Engineer: The target is a bacterial DUF192 domain-containing protein: MAGRRAVHERTGKVLAEKLEMPRTFIGRGIGLMFRRTLEPGRGMWIAPCNGIHMMFMSFAIDAVFLDGRERVRKVYRNLPAWWGVVWLEWGAHSVLELPSGSTAGIDLQPGDRVVIA

The starting design is a nanobody: EVQLAESGGGLVEPGGSLRLSCAASGRISSNTGFGWGRQAPGKQRELVATISSLLPPSYVDSVKGRFTISRDNAKNTVYLQMNSLKPEDTAVYYCNAIRINGHGFTLGSWGQGTQVTVSS

Computed backbone of the complex, before any changes:
């Protein structure tokens, strides 16, 4: 249905072609839990969010934490299923949850803007 | 909403110990976690330790093995036991509430902070 594209502005490289954006409290709480797979180019943009745990996740992800202006705060690459935990990120407002490897070869630096449209 | 009051800060020599307390009141449920953060002068605020009903306690690397977070649910009080204190631990320490929504965490209320000073 409605999907949004995420592009790392400084390099022009695509992080996701079609993001889900849960709009309900329950949808945001579930996130990607209980899914079997996450296709390349897909992902989820969850806001508000300052941290995540990977319990009930069946796959690893790349997690890009963004501030309120969609600027990169921290990137977690290959966050492992079940065992991964991200501490609460100060200044973060949201997270992009992407297939593991989606950020490979992309020079995501703190402060860089991610354009989501 | 959760109200928080920190106490237990003070002046201590290097190698010493302090125990911080955070009294919590208000709307506390199984979805309410807690953390301790700190901010030294001229530096960014950092989270130090977290505790929740969902996950084991978690610590920033610089304090692992020295600090222990715990909670007493009967008293709605969260503690931070700080051992082997170093001058670089000098900061205002803040207790914070954490809202747990299934997969994710969001920051909620903060206390007013308590000063910890480790003399060099």
């Amino acid at each position: 249905m409605a999907g949004r594209r995420a592009v790392h502005e400084r390099t022009g490289k695509v992080l996701a072609e079609k993001l889900e954006m849960p709009r309900t409290f329950i949808g945001r709480g579930i996130g990607l839990m209980f899914r079997r797979t996450l296709e390349p180019g897909r992902g989820m943009w969850i806001a508000p969010c300052n941290g995540i745990h990977m319990m009930f996740m069946s796959f690893a992800i790349d997690a890009v934490f963004l501030d309120g202006r969609e600027r990169v705060r921290k990137v977690y690459r290959n966050l492992p299923a079940w065992w991964g935990v991200v501490w609460l990120e100060w200044g973060a407002h949201s997270v992009l949850e992407l297939p593991s490897g989606s950020t490979a070869g992309i020079d995501l630096q703190p402060g860089d803007r991610v354009v989501i449209a | 909403e959760v109200q928080l009051a920190e106490s237990g800060g003070g002046l201590v020599e290097p190698g010493g110990s302090l125990r911080l307390s955070c009294a919590a009141s208000g709307r506390i449920s199984s979805n309410t976690g807690f953390g301790w953060g700190r901010q030294a002068p001229g530096k960014q605020r950092e989270l130090v330790a977290t505790i929740s009903s969902l996950l084991p306690p978690s610590y920033v690397d610089s304090v692992k093995g020295r600090f222990t977070i715990s909670r007493d649910n009967a008293k709605n009080t969260v503690y931070l036991q700080m051992n082997s204190l170093k001058p670089e631990d000098t900061a205002v320490y803040y207790c914070n509430a954490i809202r747990i929504n299934g997969h994710g965490f969001t920051l909620g209320s903060w206390g007013q902070g308590t000063q910890v000073t480790v003399s060099s």

How does it sit?

Analyst: All structures and outcomes here come from computational prediction, not measurement. Numbering runs sequentially along each chain, with no antibody scheme. In CDR3, the backbones of His103 and Phe105 hydrogen bond to the target's Gly29, Asn50, Gly51 and His53, and His103's side chain reaches target Glu97. CDR2 rests against target His53, Val85 and Trp87, while the framework covers target Trp87, Leu88 and Trp90. Each mutant is built on the best design so far, the reference, and compared with it.

Engineer: What's the predicted effect of H103K+G104V+T106L on binding?

Analyst: Positive, so this becomes the reference. Lys103 keeps the backbone hydrogen bonds and turns the hydrogen bond with target Glu97 into a salt bridge. Val104 reaches target Cys49, and Leu106 lies against target Pro48 as threonine does. Charge pairing and added nonpolar contact may both help, but their shares can't be separated.

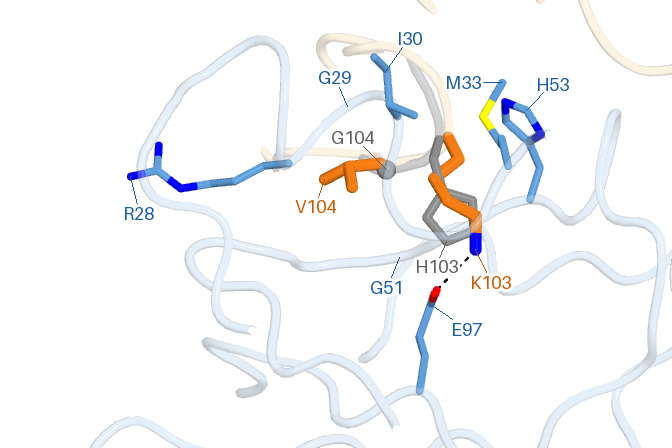
H103K and G104V near target Gly29, Met33, His53 and Glu97, with old side chains gray, new ones orange and target residues blue. Each close-up shows one of several predicted models, with close polar atoms joined by dashes; a bond that most other predictions lack is treated as absent in the text.

Engineer: What does I51P+L54I+L106F do to predicted affinity?

Analyst: Reduces it. In CDR2, Pro51 gains contact with target Trp87, but Ile54 loses leucine's contact with target His53. In CDR3, Phe106 leaves target Pro48 and only grazes Asn50. Those losses plausibly outweigh the gain.

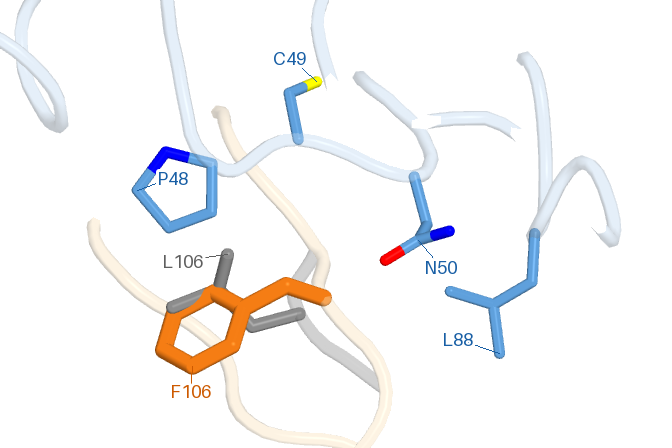
L106F beside target Pro48, Cys49 and Asn50.

Engineer: Is L55R+K103Y expected to let the binder engage the target more strongly?

Analyst: No, far less strongly. The mutant has no reliable pose to read contacts from. It replaces the leucine against target Val85 and Trp87 with a charged residue and removes the lysine paired with Glu97. Either could be costly.

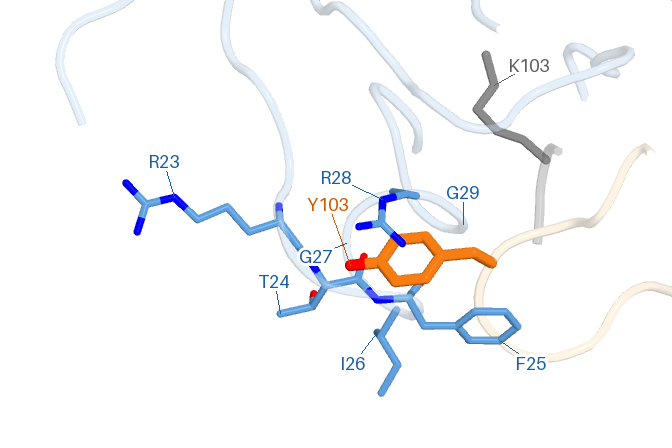
K103Y laid onto the reference pose, near target Phe25, Arg28 and Gly29.

Engineer: Say whether I98W+K103R raises predicted binding.

Analyst: It doesn't; binding is about flat, and the reference stays. Arg103 preserves the salt bridge to target Glu97, suggesting that either long, positive side chain can serve. In CDR3, Trp98 touches target Leu88 instead of Trp87, and the binder's Leu47 and Thr50 also lose Trp87. Opposing effects could be cancelling.

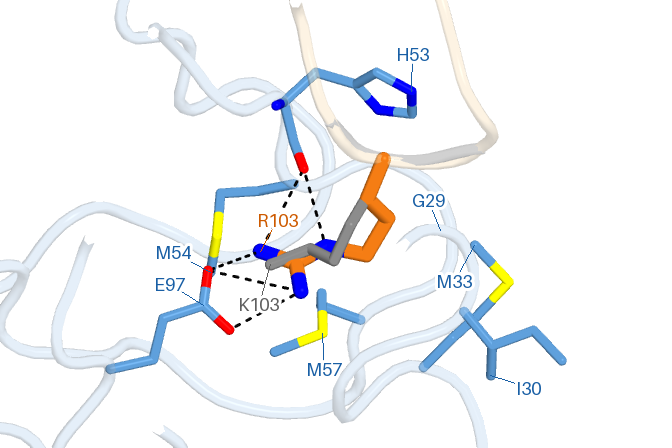
K103R among target Met33, His53, Met57 and Glu97.

Engineer: What's the modelled effect of V104Y+F105Y?

Analyst: Negative. Tyr104 spreads across target Arg28, Ile46, Ile52 and their neighbours and hydrogen bonds to Glu97. Tyr105 keeps its backbone bonds but loses target Ile52 and Val86, perhaps because its hydroxyl fits that nonpolar spot poorly. Extra contact at one position doesn't guarantee a better interface.

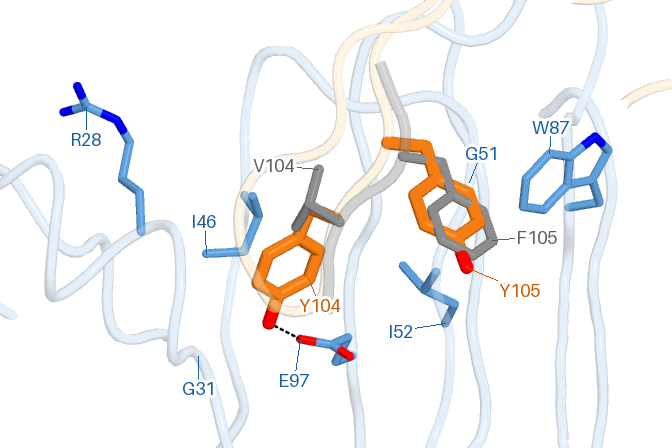
V104Y and F105Y near target Arg28, Ile52, Trp87 and Glu97.

Engineer: What does G33Y+L54Y+F105Q do to expected affinity?

Analyst: Reduces it sharply, and no dependable pose emerges. In the reference, CDR1's Gly33 skims target Trp87, Leu54 touches His53, and Phe105 sits among Ile52, Val86 and Trp87. A polar glutamine may suit that last site badly, though the new tyrosines could also crowd the interface.

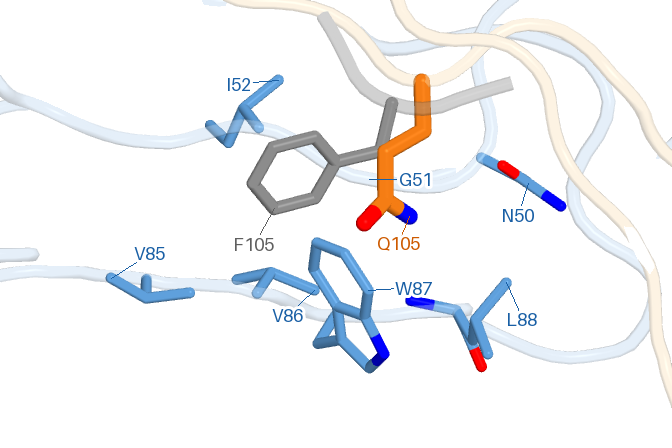
F105Q near target Ile52, Val86 and Trp87.

Engineer: Will G33L+L107F make the modelled binder engage more strongly?

Analyst: No, less strongly. Leu33 reaches target Trp87, and Phe107 keeps leucine's contacts with target Asn50, Leu88 and Trp90. However, the binder's Leu47 and Thr50 lose Trp87, and Leu55 loses Val85. The added bulk may displace existing packing.

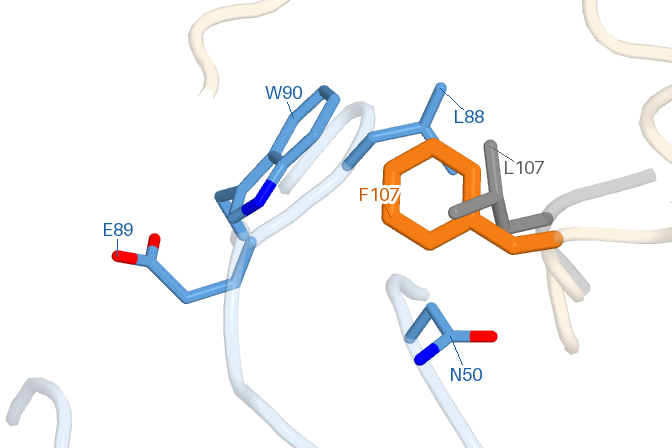
L107F beside target Asn50, Leu88 and Trp90.

Engineer: Say whether L55F+I98Y raises computed binding.

Analyst: It does, and both mutations enter the reference. Phe55 trades target Val85 for His53 while keeping Trp87, so its ring meets aromatic partners. Tyr98 moves from target Trp87 to Leu88, and the binder's Ser58 gains packing and a hydrogen bond with Trp87. Tryptophan at 98 makes the same move without an overall gain, which hints at Phe55 but doesn't isolate it.

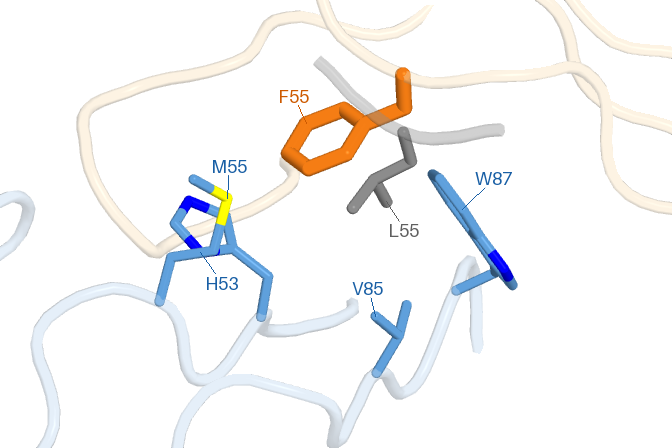
L55F near target His53, Met55, Val85 and Trp87.

Engineer: What's the predicted effect of F55M+K103N?

Analyst: Strongly negative. The binder's Met55 keeps target Trp87 but loses His53. Asn103 hydrogen bonds to the backbone of target His53 and Met55, yet it is short and neutral, and the Glu97 salt bridge disappears. The new bonds apparently can't make up for the lost ring and charge.

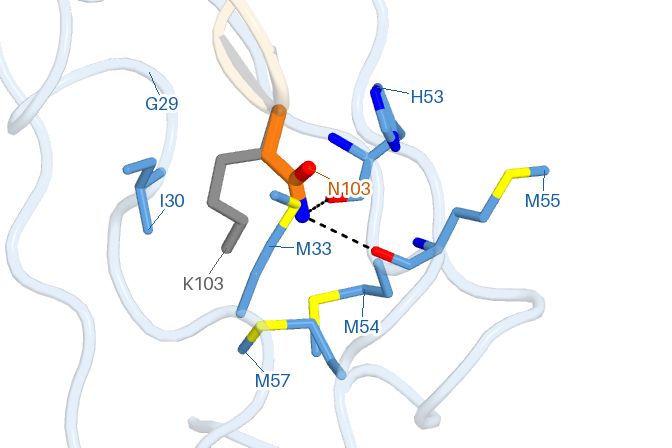
K103N among target Met33, His53 and Met55.

Engineer: What does N96S+F105I+L106F do to modelled affinity?

Analyst: Reduces it greatly. Position 96 only brushes target Leu88 and Trp90 with either residue. Ile105 keeps the backbone bonds but loses target His53 and Val86, so being hydrophobic may not be enough there. Phe106 again fails to settle against target Pro48.

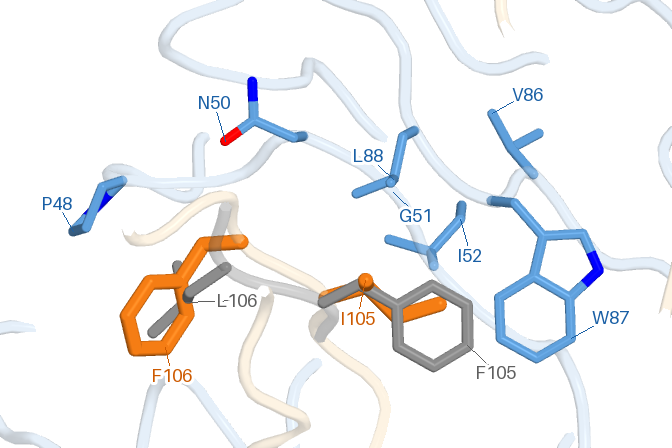
F105I and L106F near target Pro48, Ile52, Val86 and Trp87.

Engineer: Is S52Q+L106V predicted to let the binder engage more strongly?

Analyst: Yes, more strongly, making this the reference. In CDR2, Ser52 has no consistent target contact, whereas the longer Gln52 reaches target Trp87. Val106 holds target Pro48 with less bulk than leucine. The added contact is a plausible cause, though either mutation could contribute.

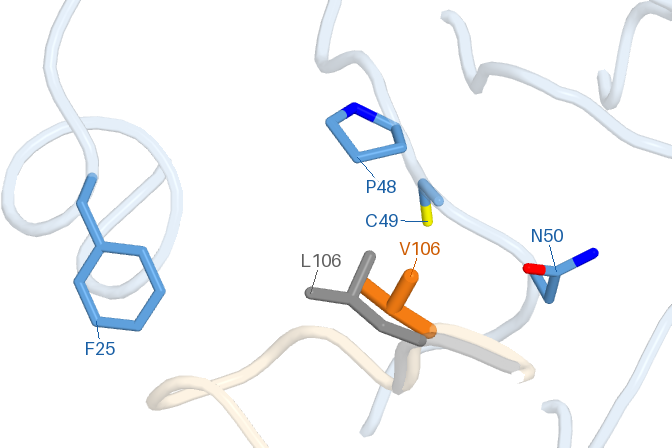
L106V beside target Pro48, Cys49 and Asn50.

Engineer: Say whether K103P+F105R raises expected binding.

Analyst: It doesn't; it lowers it drastically, leaving no credible pose. Proline lacks both the charge for target Glu97 and a backbone amide hydrogen to donate. Arginine brings charge to the nonpolar site by target Ile52 and Val86. Either might unseat CDR3.

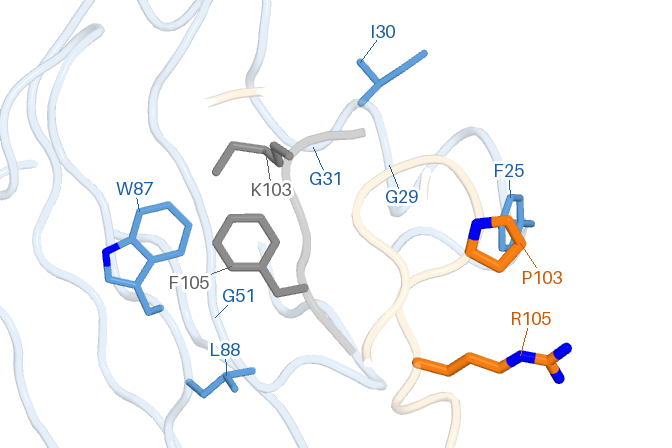
K103P and F105R laid onto the reference pose, near target Gly29, Gly51 and Trp87.

Engineer: What's the computed effect of T50R+V106Y?

Analyst: Strongly negative. In CDR2, Arg50 still touches target Trp87, but framework Arg45 and Leu47 lose target Trp90. Tyr106 gives up firm contact with target Pro48, as phenylalanine does, suggesting that this spot accommodates rings poorly.

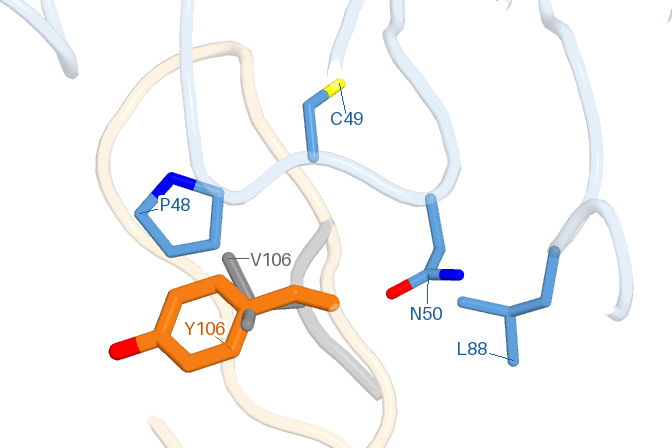
V106Y beside target Pro48, Cys49 and Asn50.

Engineer: What does F55S+N101S do to predicted affinity?

Analyst: Reduces it by a wide margin. Ser55 loses target His53 and Met55 and hardly reaches Trp87. In CDR3, Ser101 still touches target Phe25 but lacks asparagine's hydrogen bond to its backbone. Both replacements seem too short for the original jobs.

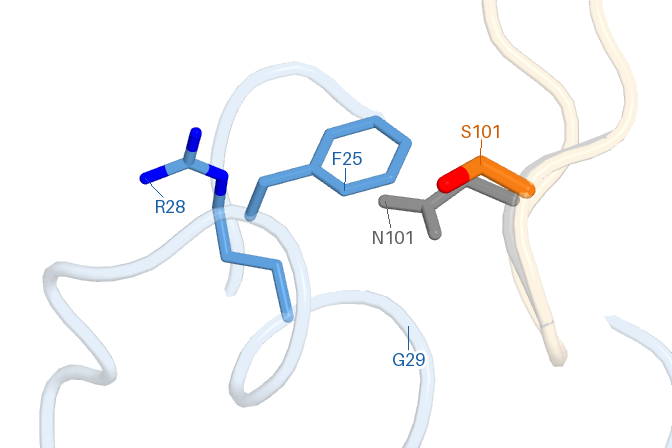
N101S near target Phe25, Arg28 and Gly29.

Engineer: Will K103Y+L107K let the binder engage more strongly in the prediction?

Analyst: No, much less strongly. Tyr103 packs widely and hydrogen bonds to target Glu97, but cannot form a salt bridge. Lys107 keeps target Asn50 and Trp90, adding a hydrogen bond to the latter's backbone. The contacts alone don't explain so large a drop; losing the charge pair or placing a charge at 107 might.

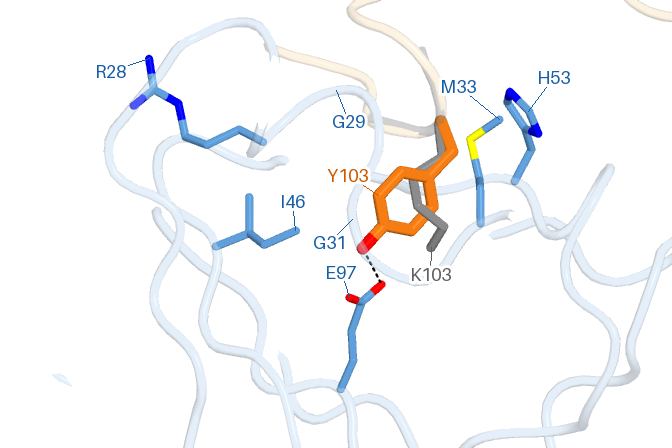
K103Y among target Met33, Ile46, His53 and Glu97.

Engineer: Say whether Q52D+K103L+V106Q raises modelled binding.

Analyst: It doesn't; it lowers it steeply. Asp52 largely withdraws from target Trp87, and the binder's Thr50 loses it too. Leu103 still touches target Met33 and Met57 but offers Glu97 no partner. Gln106 retains target Pro48, so the visible losses lie mainly with the other mutations.

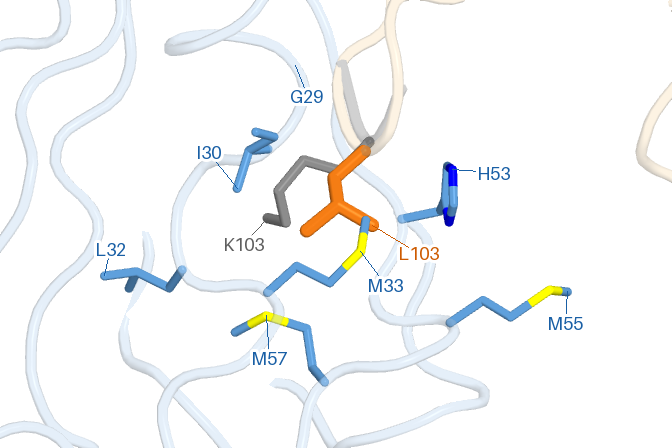
K103L among target Gly29, Met33, His53 and Met57.

Engineer: What's the expected effect of F55L+K103G?

Analyst: Strongly negative, with no trustworthy pose. Leucine replaces the ring against target His53, Met55 and Trp87, but earlier references tolerate it. That casts more suspicion on Gly103, which removes the side chain reaching target Glu97 and may loosen the loop.

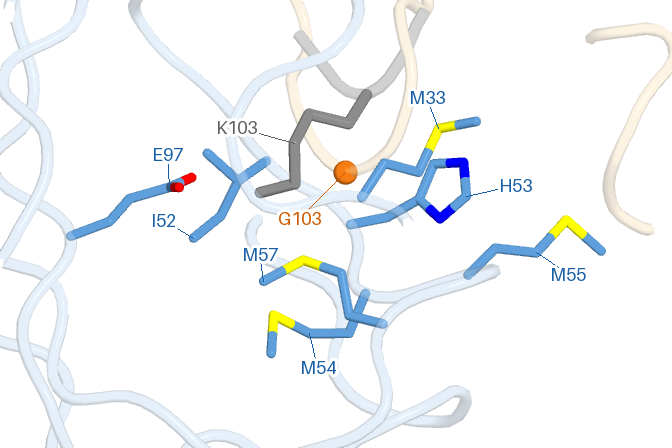
K103G near target Met33, His53, Met57 and Glu97.

Engineer: What does T50N+F55G do to computed affinity?

Analyst: Reduces it. The binder's Asn50 only skims target Trp87, which threonine contacts firmly. Gly55 loses all of phenylalanine's steady contacts, and framework Leu47 loses target Trp90. Thinner coverage of the target's tryptophans is a likely cause.

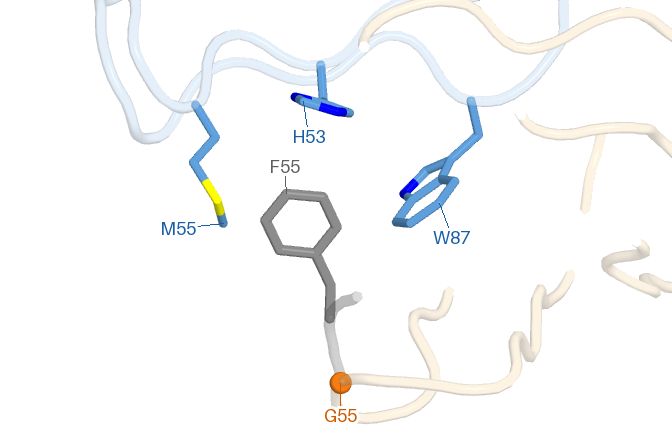
F55G beside target His53, Met55 and Trp87.

Engineer: Is F105S+L107Q expected to let the binder engage more strongly?

Analyst: No, far less strongly. Ser105 adds hydrogen bonds to target Asn50 and Gly51 but loses Ile52, His53 and Val86. Gln107 hydrogen bonds to target Asn50 but leaves Trp90, and the binder's Leu47, Thr50 and Ser58 stop packing against Trp87. Polar bonds appear a poor trade for this hydrophobic contact.

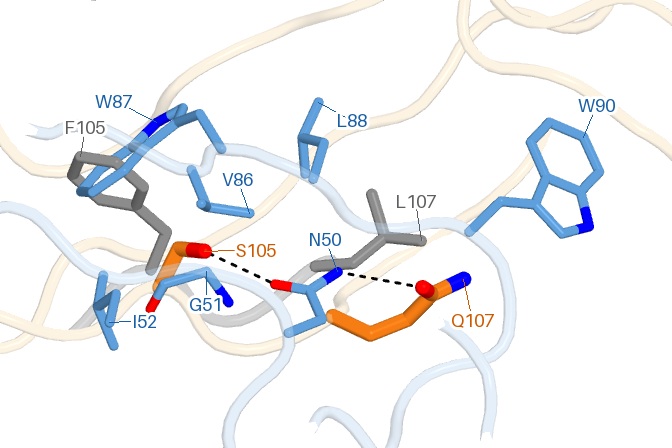
F105S and L107Q near target Asn50, Ile52, Trp87 and Trp90.

Engineer: Which design is best overall?

Analyst: The one carrying S52Q+L55F+I98Y+H103K+G104V+T106V relative to the start: EVQLAESGGGLVEPGGSLRLSCAASGRISSNTGFGWGRQAPGKQRELVATIQSLFPPSYVDSVKGRFTISRDNAKNTVYLQMNSLKPEDTAVYYCNAYRINGKVFVLGSWGQGTQVTVSS

It is predicted to bind far better than the starting design, although its modelled interface is only moderately confident.

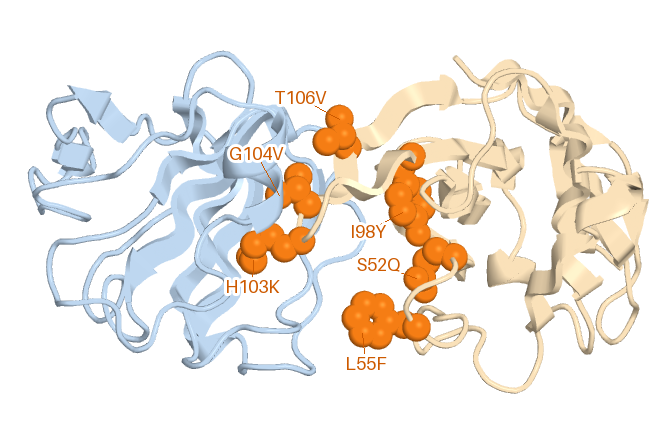
The final complex, with the target pale blue, the binder pale orange and side chains that differ from the start as orange spheres.

Engineer: What does this target want from a binder?

Analyst: The predictions favor a CDR3 whose backbone bonds to target Gly29, Asn50, Gly51 and His53, with suitable side chains along it. They favor a long, positive residue at 103 for target Glu97, lysine or apparently arginine, and phenylalanine at 105 against target Ile52, Val86 and Trp87. Compact valines at 104 and 106 meet target Cys49 and Pro48, Asn101 bonds to the backbone of target Phe25, and Leu107 covers target Trp90.

They also favor a well-covered target Trp87, with the binder's Leu47, Thr50, Gln52 and Ser58 around it, Phe55 spanning to His53, and Tyr98 on neighbouring Leu88.

They disfavor losing the charge at 103, polar residues at 105 or 107, rings at 106, very small residues at 55, and bulk that disturbs packing around the target's tryptophans. Because every mutant combines mutations, each preference is an inference from the overall pattern.